Designing a minibinder for a Pseudomonadota tail protein

The target is a tail protein from Pseudomonadota, or possibly one domain of it: MNNDTQNSAIIELDEPIKRGDNFITSLTVRKPKAGALRGISLIELANLNVSALQIVLPRITEPTLTAHDIANMDPADLLAVGAEVAGFLASKADRLSVSPAK

The starting design is a helical minibinder of 87 residues: SALEAALERMRELQRRLERRAEGGDKKTERAVEAAGIVFLFNRRLIREQGDEMSEEERRELLEAMEEQIELRREFLRRLERRARRRQ

The site is mostly helical. It includes target Ile43, Ala46, Asn47 and Leu48, a nonpolar stretch with Ala76, Leu79, Ala83, Ala90 and Val98, and the acidic Asp14 and Asp94. The binder meets it with its second and third helices.

Every structure and binding outcome here is a computed prediction, not a measurement. Each variant makes one or more swaps in the parent sequence, the best binder so far, and is compared with it.

1. Binder Met65, on helix 3, only grazes target Asn47. What does M65H do? Predicted binding is weaker, and the variant has no reliable placement on the target. Such a marginal contact does not explain the loss.

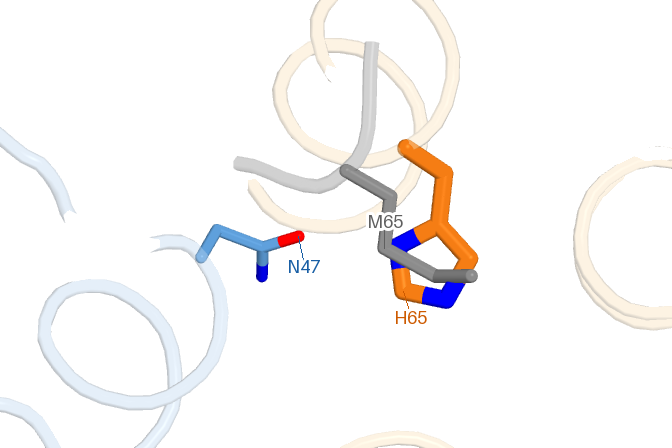
M65H beside target Asn47, with the old side chain in gray, the new one in orange and the target in blue. Only one of the repeated predictions is pictured each time, with dashes for its possible hydrogen bonds; only those that persist from model to model count as bonds in the text.

2. On helix 2, binder Asn42 hydrogen-bonds to target Asn47. How does N42E fare? The swap is predicted to destabilize the complex, whose arrangement becomes uncertain. Glutamate is longer, charged and lacks the amide's hydrogen-bond donor, so it may pair poorly here.

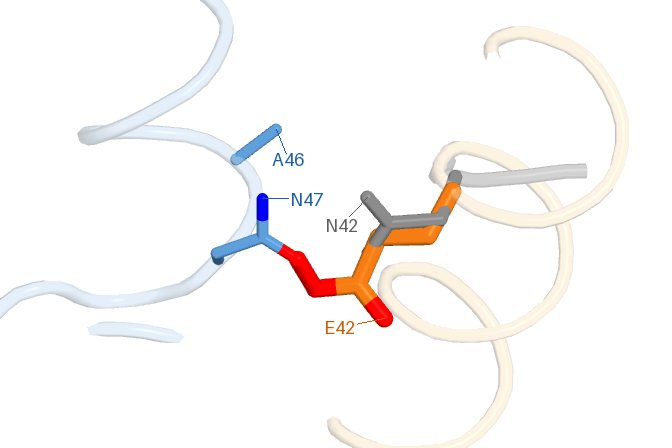
N42E near target Ala46 and Asn47.

3. Binder Glu18, on helix 1, has no lasting target contact, while Asn42 bonds to target Asn47 and binder Arg44 forms a salt bridge with target Asp94. What follows from E18A/N42L/R44K? The modelled interaction gets weaker, with no dependable docking. Leucine's side chain cannot hydrogen-bond, which is a plausible cause, but the three effects cannot be separated.

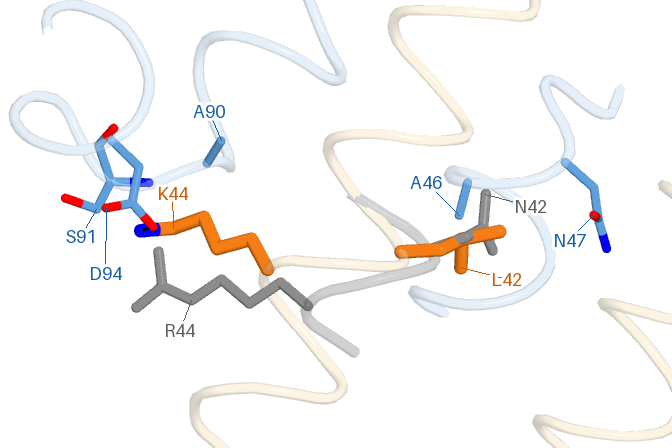
N42L/R44K with target Ala46, Asn47, Ala90, Ser91 and Asp94.

4. Binder Leu71, on helix 3, rests against target Leu79. Does L71I make a difference? Predicted binding is about the same, and the parent sequence stays. Ile71 meets target Pro75 and Leu79, suggesting that either nonpolar shape fits. Binder Arg78 and Arg82 gain salt bridges to target Asp14 without net benefit.

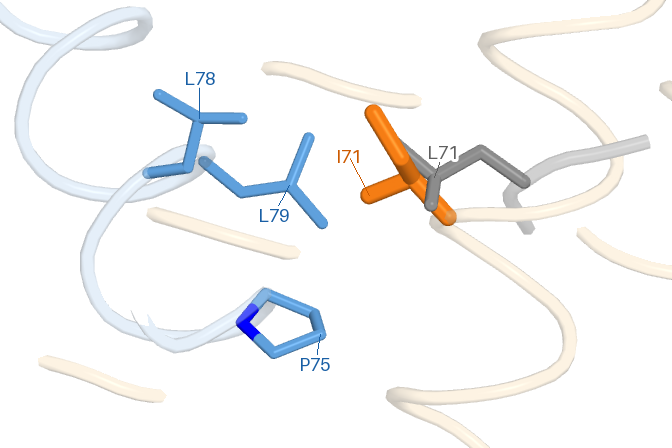
L71I beside target Pro75, Leu78 and Leu79.

5. Binder Ala34, on helix 2, lies against target Ala83. What happens with A34R? Predicted binding is weaker, and the binder's position is unresolved. Two facing alanines let helices approach closely, probably leaving too little room for arginine.

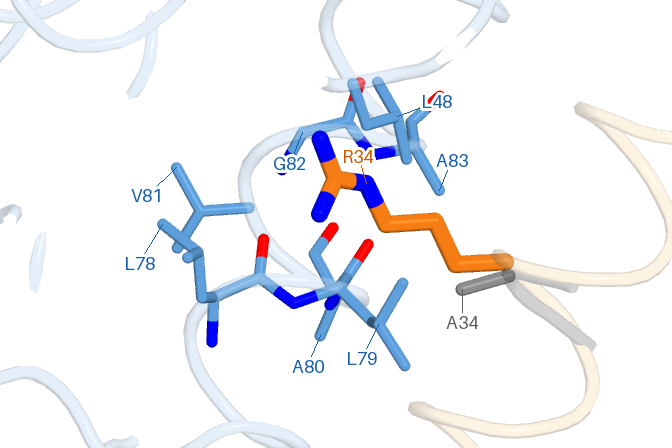
A34R laid onto the parent's pose, near target Leu48, Leu79 and Ala83.

6. Binder Leu40, on helix 2, touches target Val98. How does the complex respond to L40Q? The modelled interaction is essentially unchanged, and the swap is not kept. Gln40 still touches that valine, so a fully nonpolar side chain seems unnecessary here.

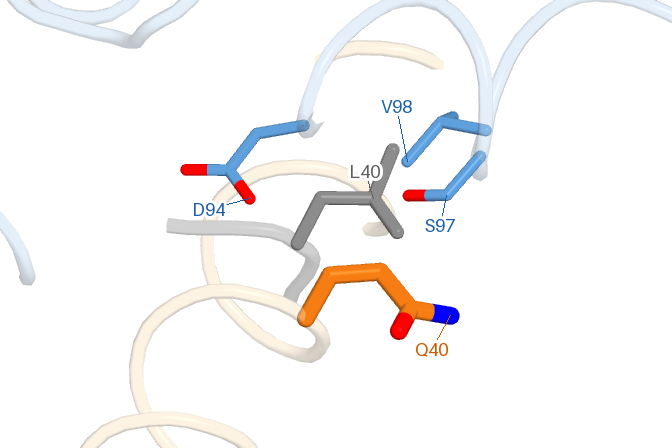
L40Q with target Asp94, Ser97 and Val98.

7. The ring of binder Phe41, on helix 2, contacts target Ala46 and Ala90. What comes of F41D? It is predicted to destabilize the complex, and no clear binding mode emerges. Aspartate likely gives up nonpolar packing while putting a charge where water is scarce.

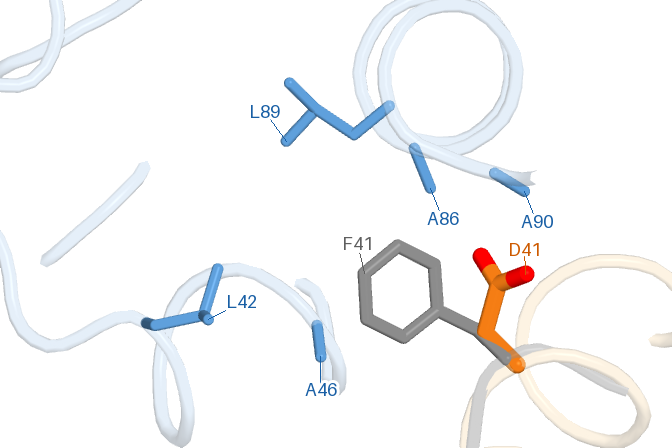
F41D laid onto the parent's pose, among target Leu42, Ala46, Ala86 and Ala90.

8. Binder Ala64, on helix 3, sits against target Asn47. What is the effect of A64Y? The modelled interaction gets weaker. The binder cannot be placed reliably, perhaps because the ring crowds a spot suited to a methyl group.

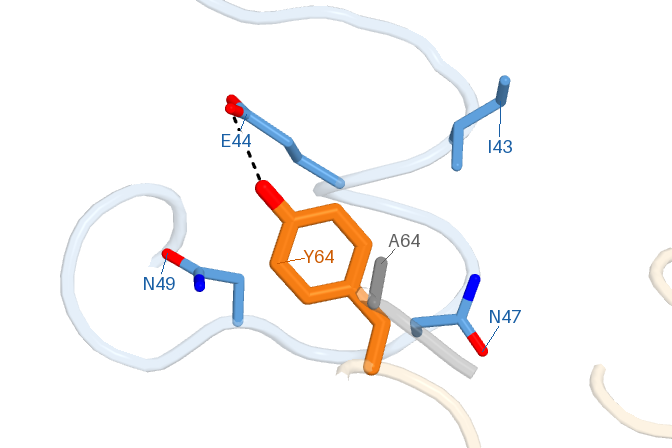
A64Y near target Ile43, Glu44, Asn47 and Asn49.

9. Binder Gln68, on helix 3, hydrogen-bonds to the backbone of target Asn47. Where does Q68E lead? Predicted binding is much stronger, and this becomes the parent sequence. Glu68 rests against that asparagine without the hydrogen bond. Target Asp14 gains a salt bridge from binder Arg82 and loses contact with binder Lys27. The same bridge accompanies L71I without benefit, so the contacts leave this large gain unexplained.

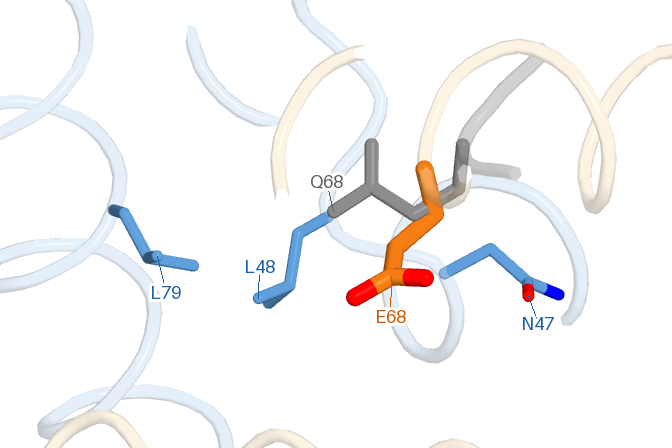
Q68E beside target Asn47, Leu48 and Leu79.

10. Binder Ala64 now touches target Asn47 and makes a backbone hydrogen bond to target Asn49. What about A64E? The swap is predicted to destabilize the complex greatly, leaving its geometry in doubt. With A64Y, this suggests limited space, and nearby target Glu44 may add repulsion.

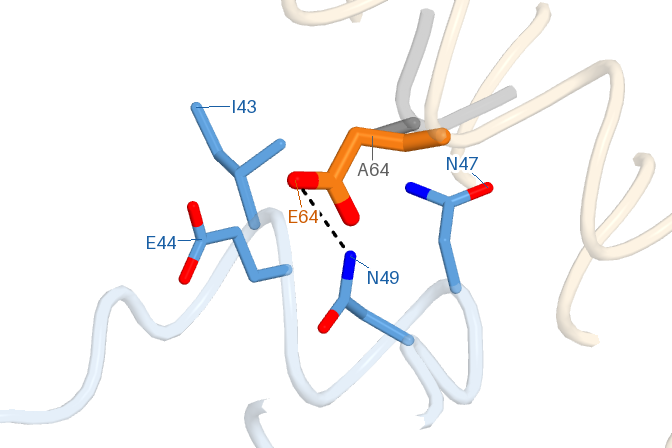
A64E near target Ile43, Glu44, Asn47 and Asn49.

11. Binder Arg78, on helix 3, forms salt bridges with target Asp14 and Asp74 and touches target Ala76. What does the charge reversal R78D do? Predicted binding hardly moves, and the parent sequence stays. Asp78 lies near the like charge of target Asp74, while binder Ala64 gains contact with target Ile43. The bridges may be worth little, as is common where water competes for the charges.

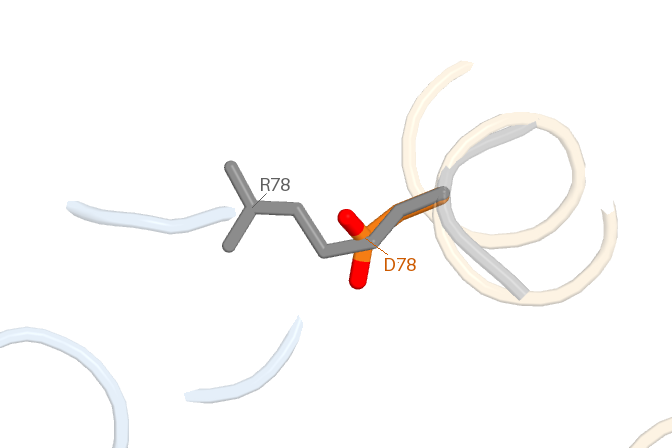
R78D with the parent laid onto the variant's pose and no target residue close enough to draw.

12. Binder Ala31 touches target Leu79, binder Arg44 pairs with target Asp94, and binder Leu71 meets target Pro75 and Leu79. How does A31F/R44F/L71Y compare? The modelled interaction gets far weaker, with no trustworthy arrangement. Two new rings may crowd target Leu79 while the third removes a salt bridge, but no single swap can be blamed.

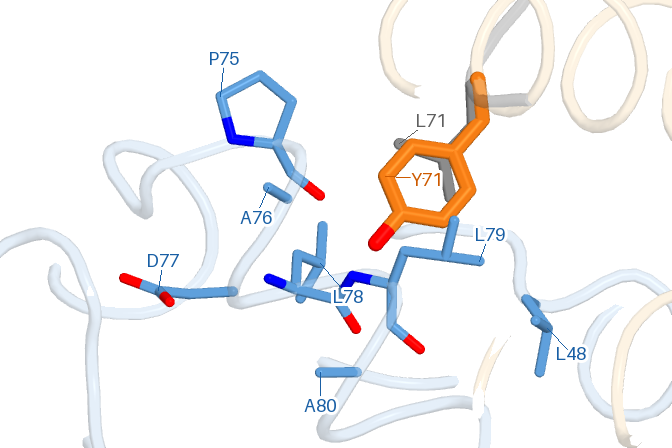
L71Y laid onto the parent's pose, near target Pro75, Leu78 and Leu79.

13. Binder Ile37, on helix 2, currently contacts target Ala90. What does I37Y bring? It is predicted to stabilize the complex and is carried forward. Tyr37 spreads across target Ala86, Gly87, Ala90, Asp94, Arg95 and Val98. Binder Leu40 also gains contact with target Asp94, and binder Phe41 with target Leu42 and Ile43. The target's glycine and alanines probably leave a shallow hollow that a broad ring fills.

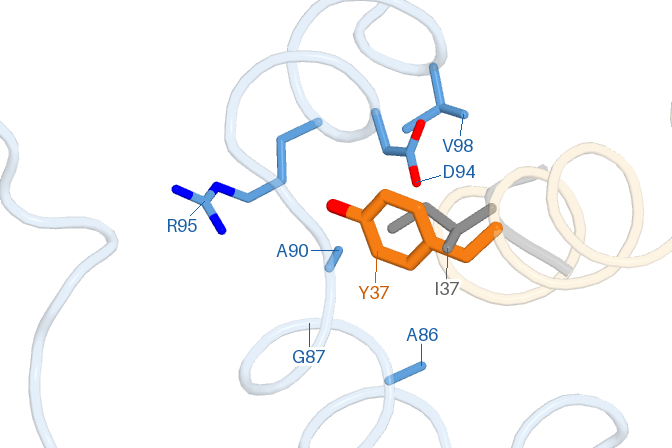
I37Y with target Ala86, Gly87, Ala90, Asp94, Arg95 and Val98.

14. With binder Tyr37 covering that patch, from target Ala86 to Val98, what happens on making Y37Q? Predicted binding is weaker. Gln37 holds no lasting contact, binder Leu40 loses target Asp94 and Val98, and binder Arg30 no longer lies against target Glu84. A flexible polar chain apparently cannot replace the ring's surface.

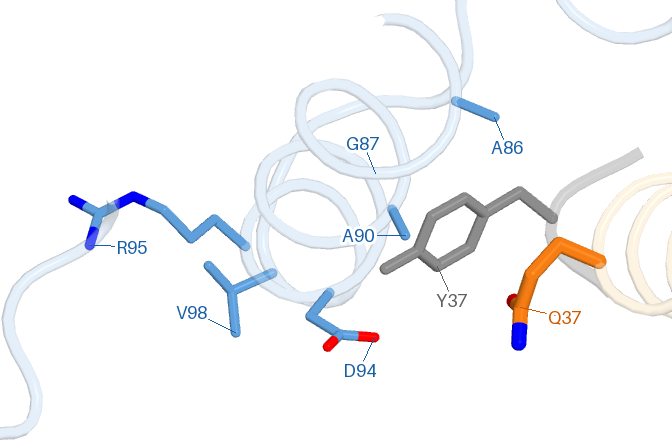
Y37Q with target Ala86, Gly87, Ala90, Asp94, Arg95 and Val98.

15. Binder Arg30, on helix 2, leans on target Glu84 and forms a salt bridge with it. How does R30A turn out? The modelled interaction gets much stronger, giving a new parent sequence. Ala30 meets target Ala80. Binder Lys27, Glu33 and Leu71 gain contacts with target Asp14, Val98 and Leu78, respectively, though binder Leu40 loses target Val98. The smaller residue may let the helix settle better, outweighing the lost bridge.

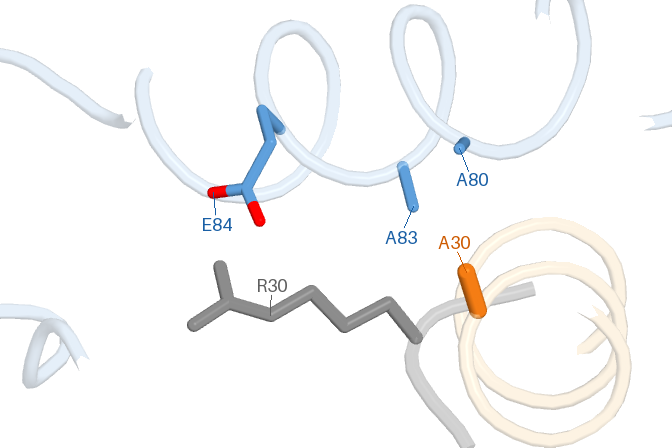
R30A beside target Ala80, Ala83 and Glu84.

16. Binder Ala34 faces target Ala83, binder Tyr37 covers the patch around target Gly87, and binder Arg82 pairs with target Asp14. What results from A34V/Y37N/R82Y? Predicted binding is far weaker, and the docking is uncertain. Crowding at position 34, loss of the ring at 37 and loss of the charge at 82 could each contribute.

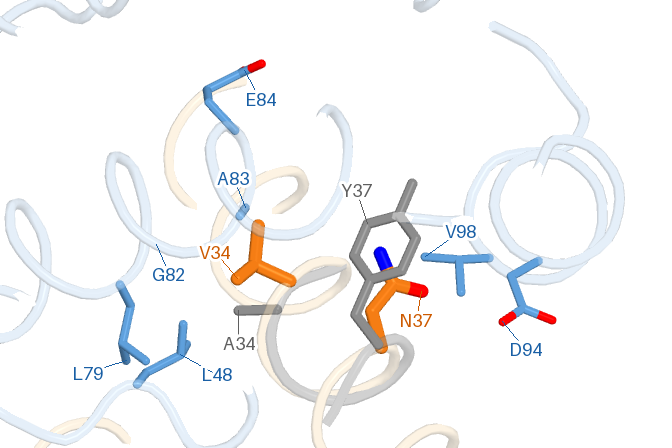
A34V/Y37N laid onto the parent's pose, near target Leu79, Ala83, Asp94 and Val98.

17. Binder Glu68 rests against target Asn47. Does restoring the amide with E68Q matter now? The modelled interaction gets weaker. Gln68 only brushes target Asn47, Leu48, Asn49 and Leu79, while binder Phe41 and Leu45 lose target Leu42 and Ile43, respectively. Glutamate is thus favored in two backgrounds, perhaps through how the whole binder sits.

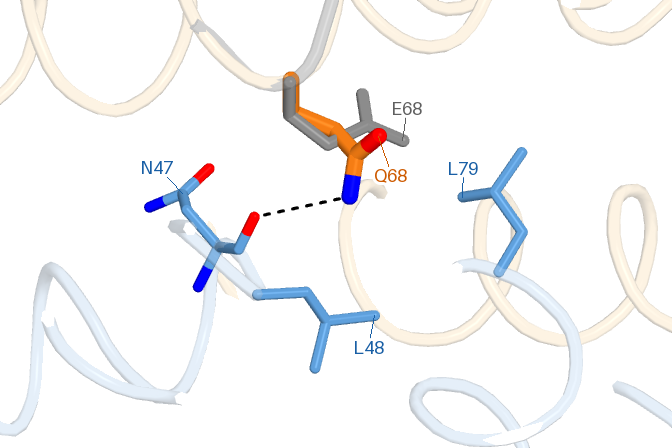
E68Q beside target Asn47, Leu48 and Leu79.

18. On helix 2, binder Glu33 touches target Val98 and hydrogen-bonds to target Ser99, Tyr37 covers its patch, and Leu40 meets target Asp94. What does E33R/Y37I/L40G do? Together the swaps are predicted to destabilize the complex severely. Arg33 forms a salt bridge with target Glu84, Ile37 reaches only target Ala86 and Ala90, and Gly40 has no persistent contact. Lost packing and glycine's tendency to loosen helices are plausible causes, though neither is isolated.

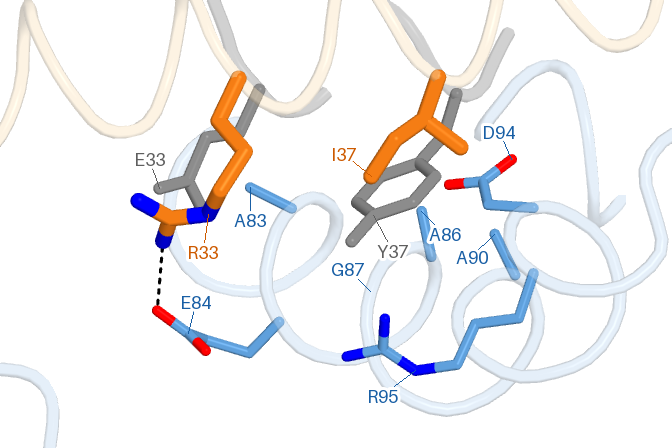
E33R/Y37I with target Glu84, Ala86, Gly87, Ala90 and Arg95.

19. On helix 3, binder Arg58 and Arg72 lack lasting target contacts, while Phe75 lies on target Ala76 and Leu79. How does R58K/R72Q/F75Y fare? Predicted binding is stronger, and all three swaps are kept. Lys58 stays off the interface, Gln72 grazes target Leu79, and Tyr75 keeps the old ring's partners. These similar contacts neither explain the gain nor single out a swap.

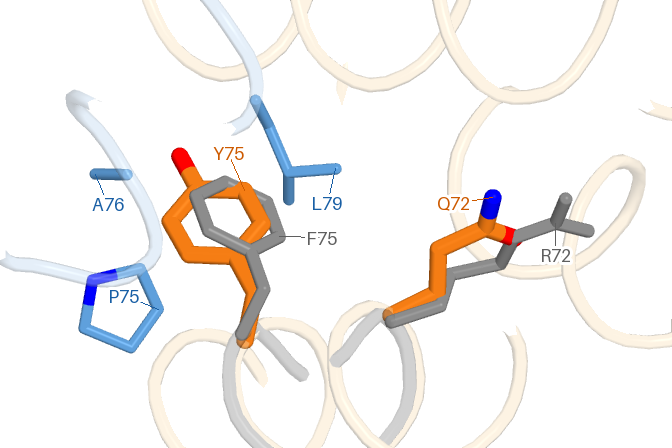
R72Q/F75Y near target Pro75, Ala76 and Leu79.

The best design overall is this last variant, which carries R30A/I37Y/R58K/Q68E/R72Q/F75Y. Its interface is modelled with confidence, and its predicted binding is far stronger than that of the starting design.

Its sequence is: SALEAALERMRELQRRLERRAEGGDKKTEAAVEAAGYVFLFNRRLIREQGDEMSEEEKRELLEAMEEEIELQREYLRRLERRARRRQ

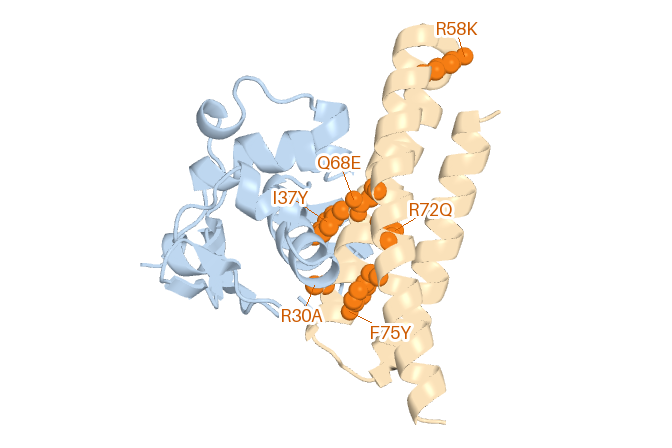
The final complex, with the target in pale blue, the binder in pale orange and side chains that differ from the start as orange spheres.

On binder helix 2, the predictions favor small residues facing the target's helix, with Ala30, Ala31 and Ala34 against target Ala80, Leu79 and Ala83. Farther along they favor aromatic rings, with Tyr37 over target Ala86, Gly87 and Ala90, and Phe41 against target Leu42, Ile43 and Ala46.

Around target Asn47, the preferred binder residues are a hydrogen-bonding asparagine at 42, a small alanine at 64 and glutamate at 68. Helix 3 covers target Leu79 with leucine or isoleucine at 71 and a ring at 75. Binder Val38 also touches the site but is never varied, and Glu33 and Arg44 are never changed alone, so their individual value is unknown.

The predictions argue against long or bulky side chains at binder positions 30, 34 and 64, acids at 41 and 42, and trading the ring at 37 for a smaller residue. Positions 40 and 78 tolerate the single swaps tried. Overall, the models favor a close fit more consistently than salt bridges, since those from Arg78 can go with little change and replacing the bridging Arg30 with alanine makes predicted binding much stronger.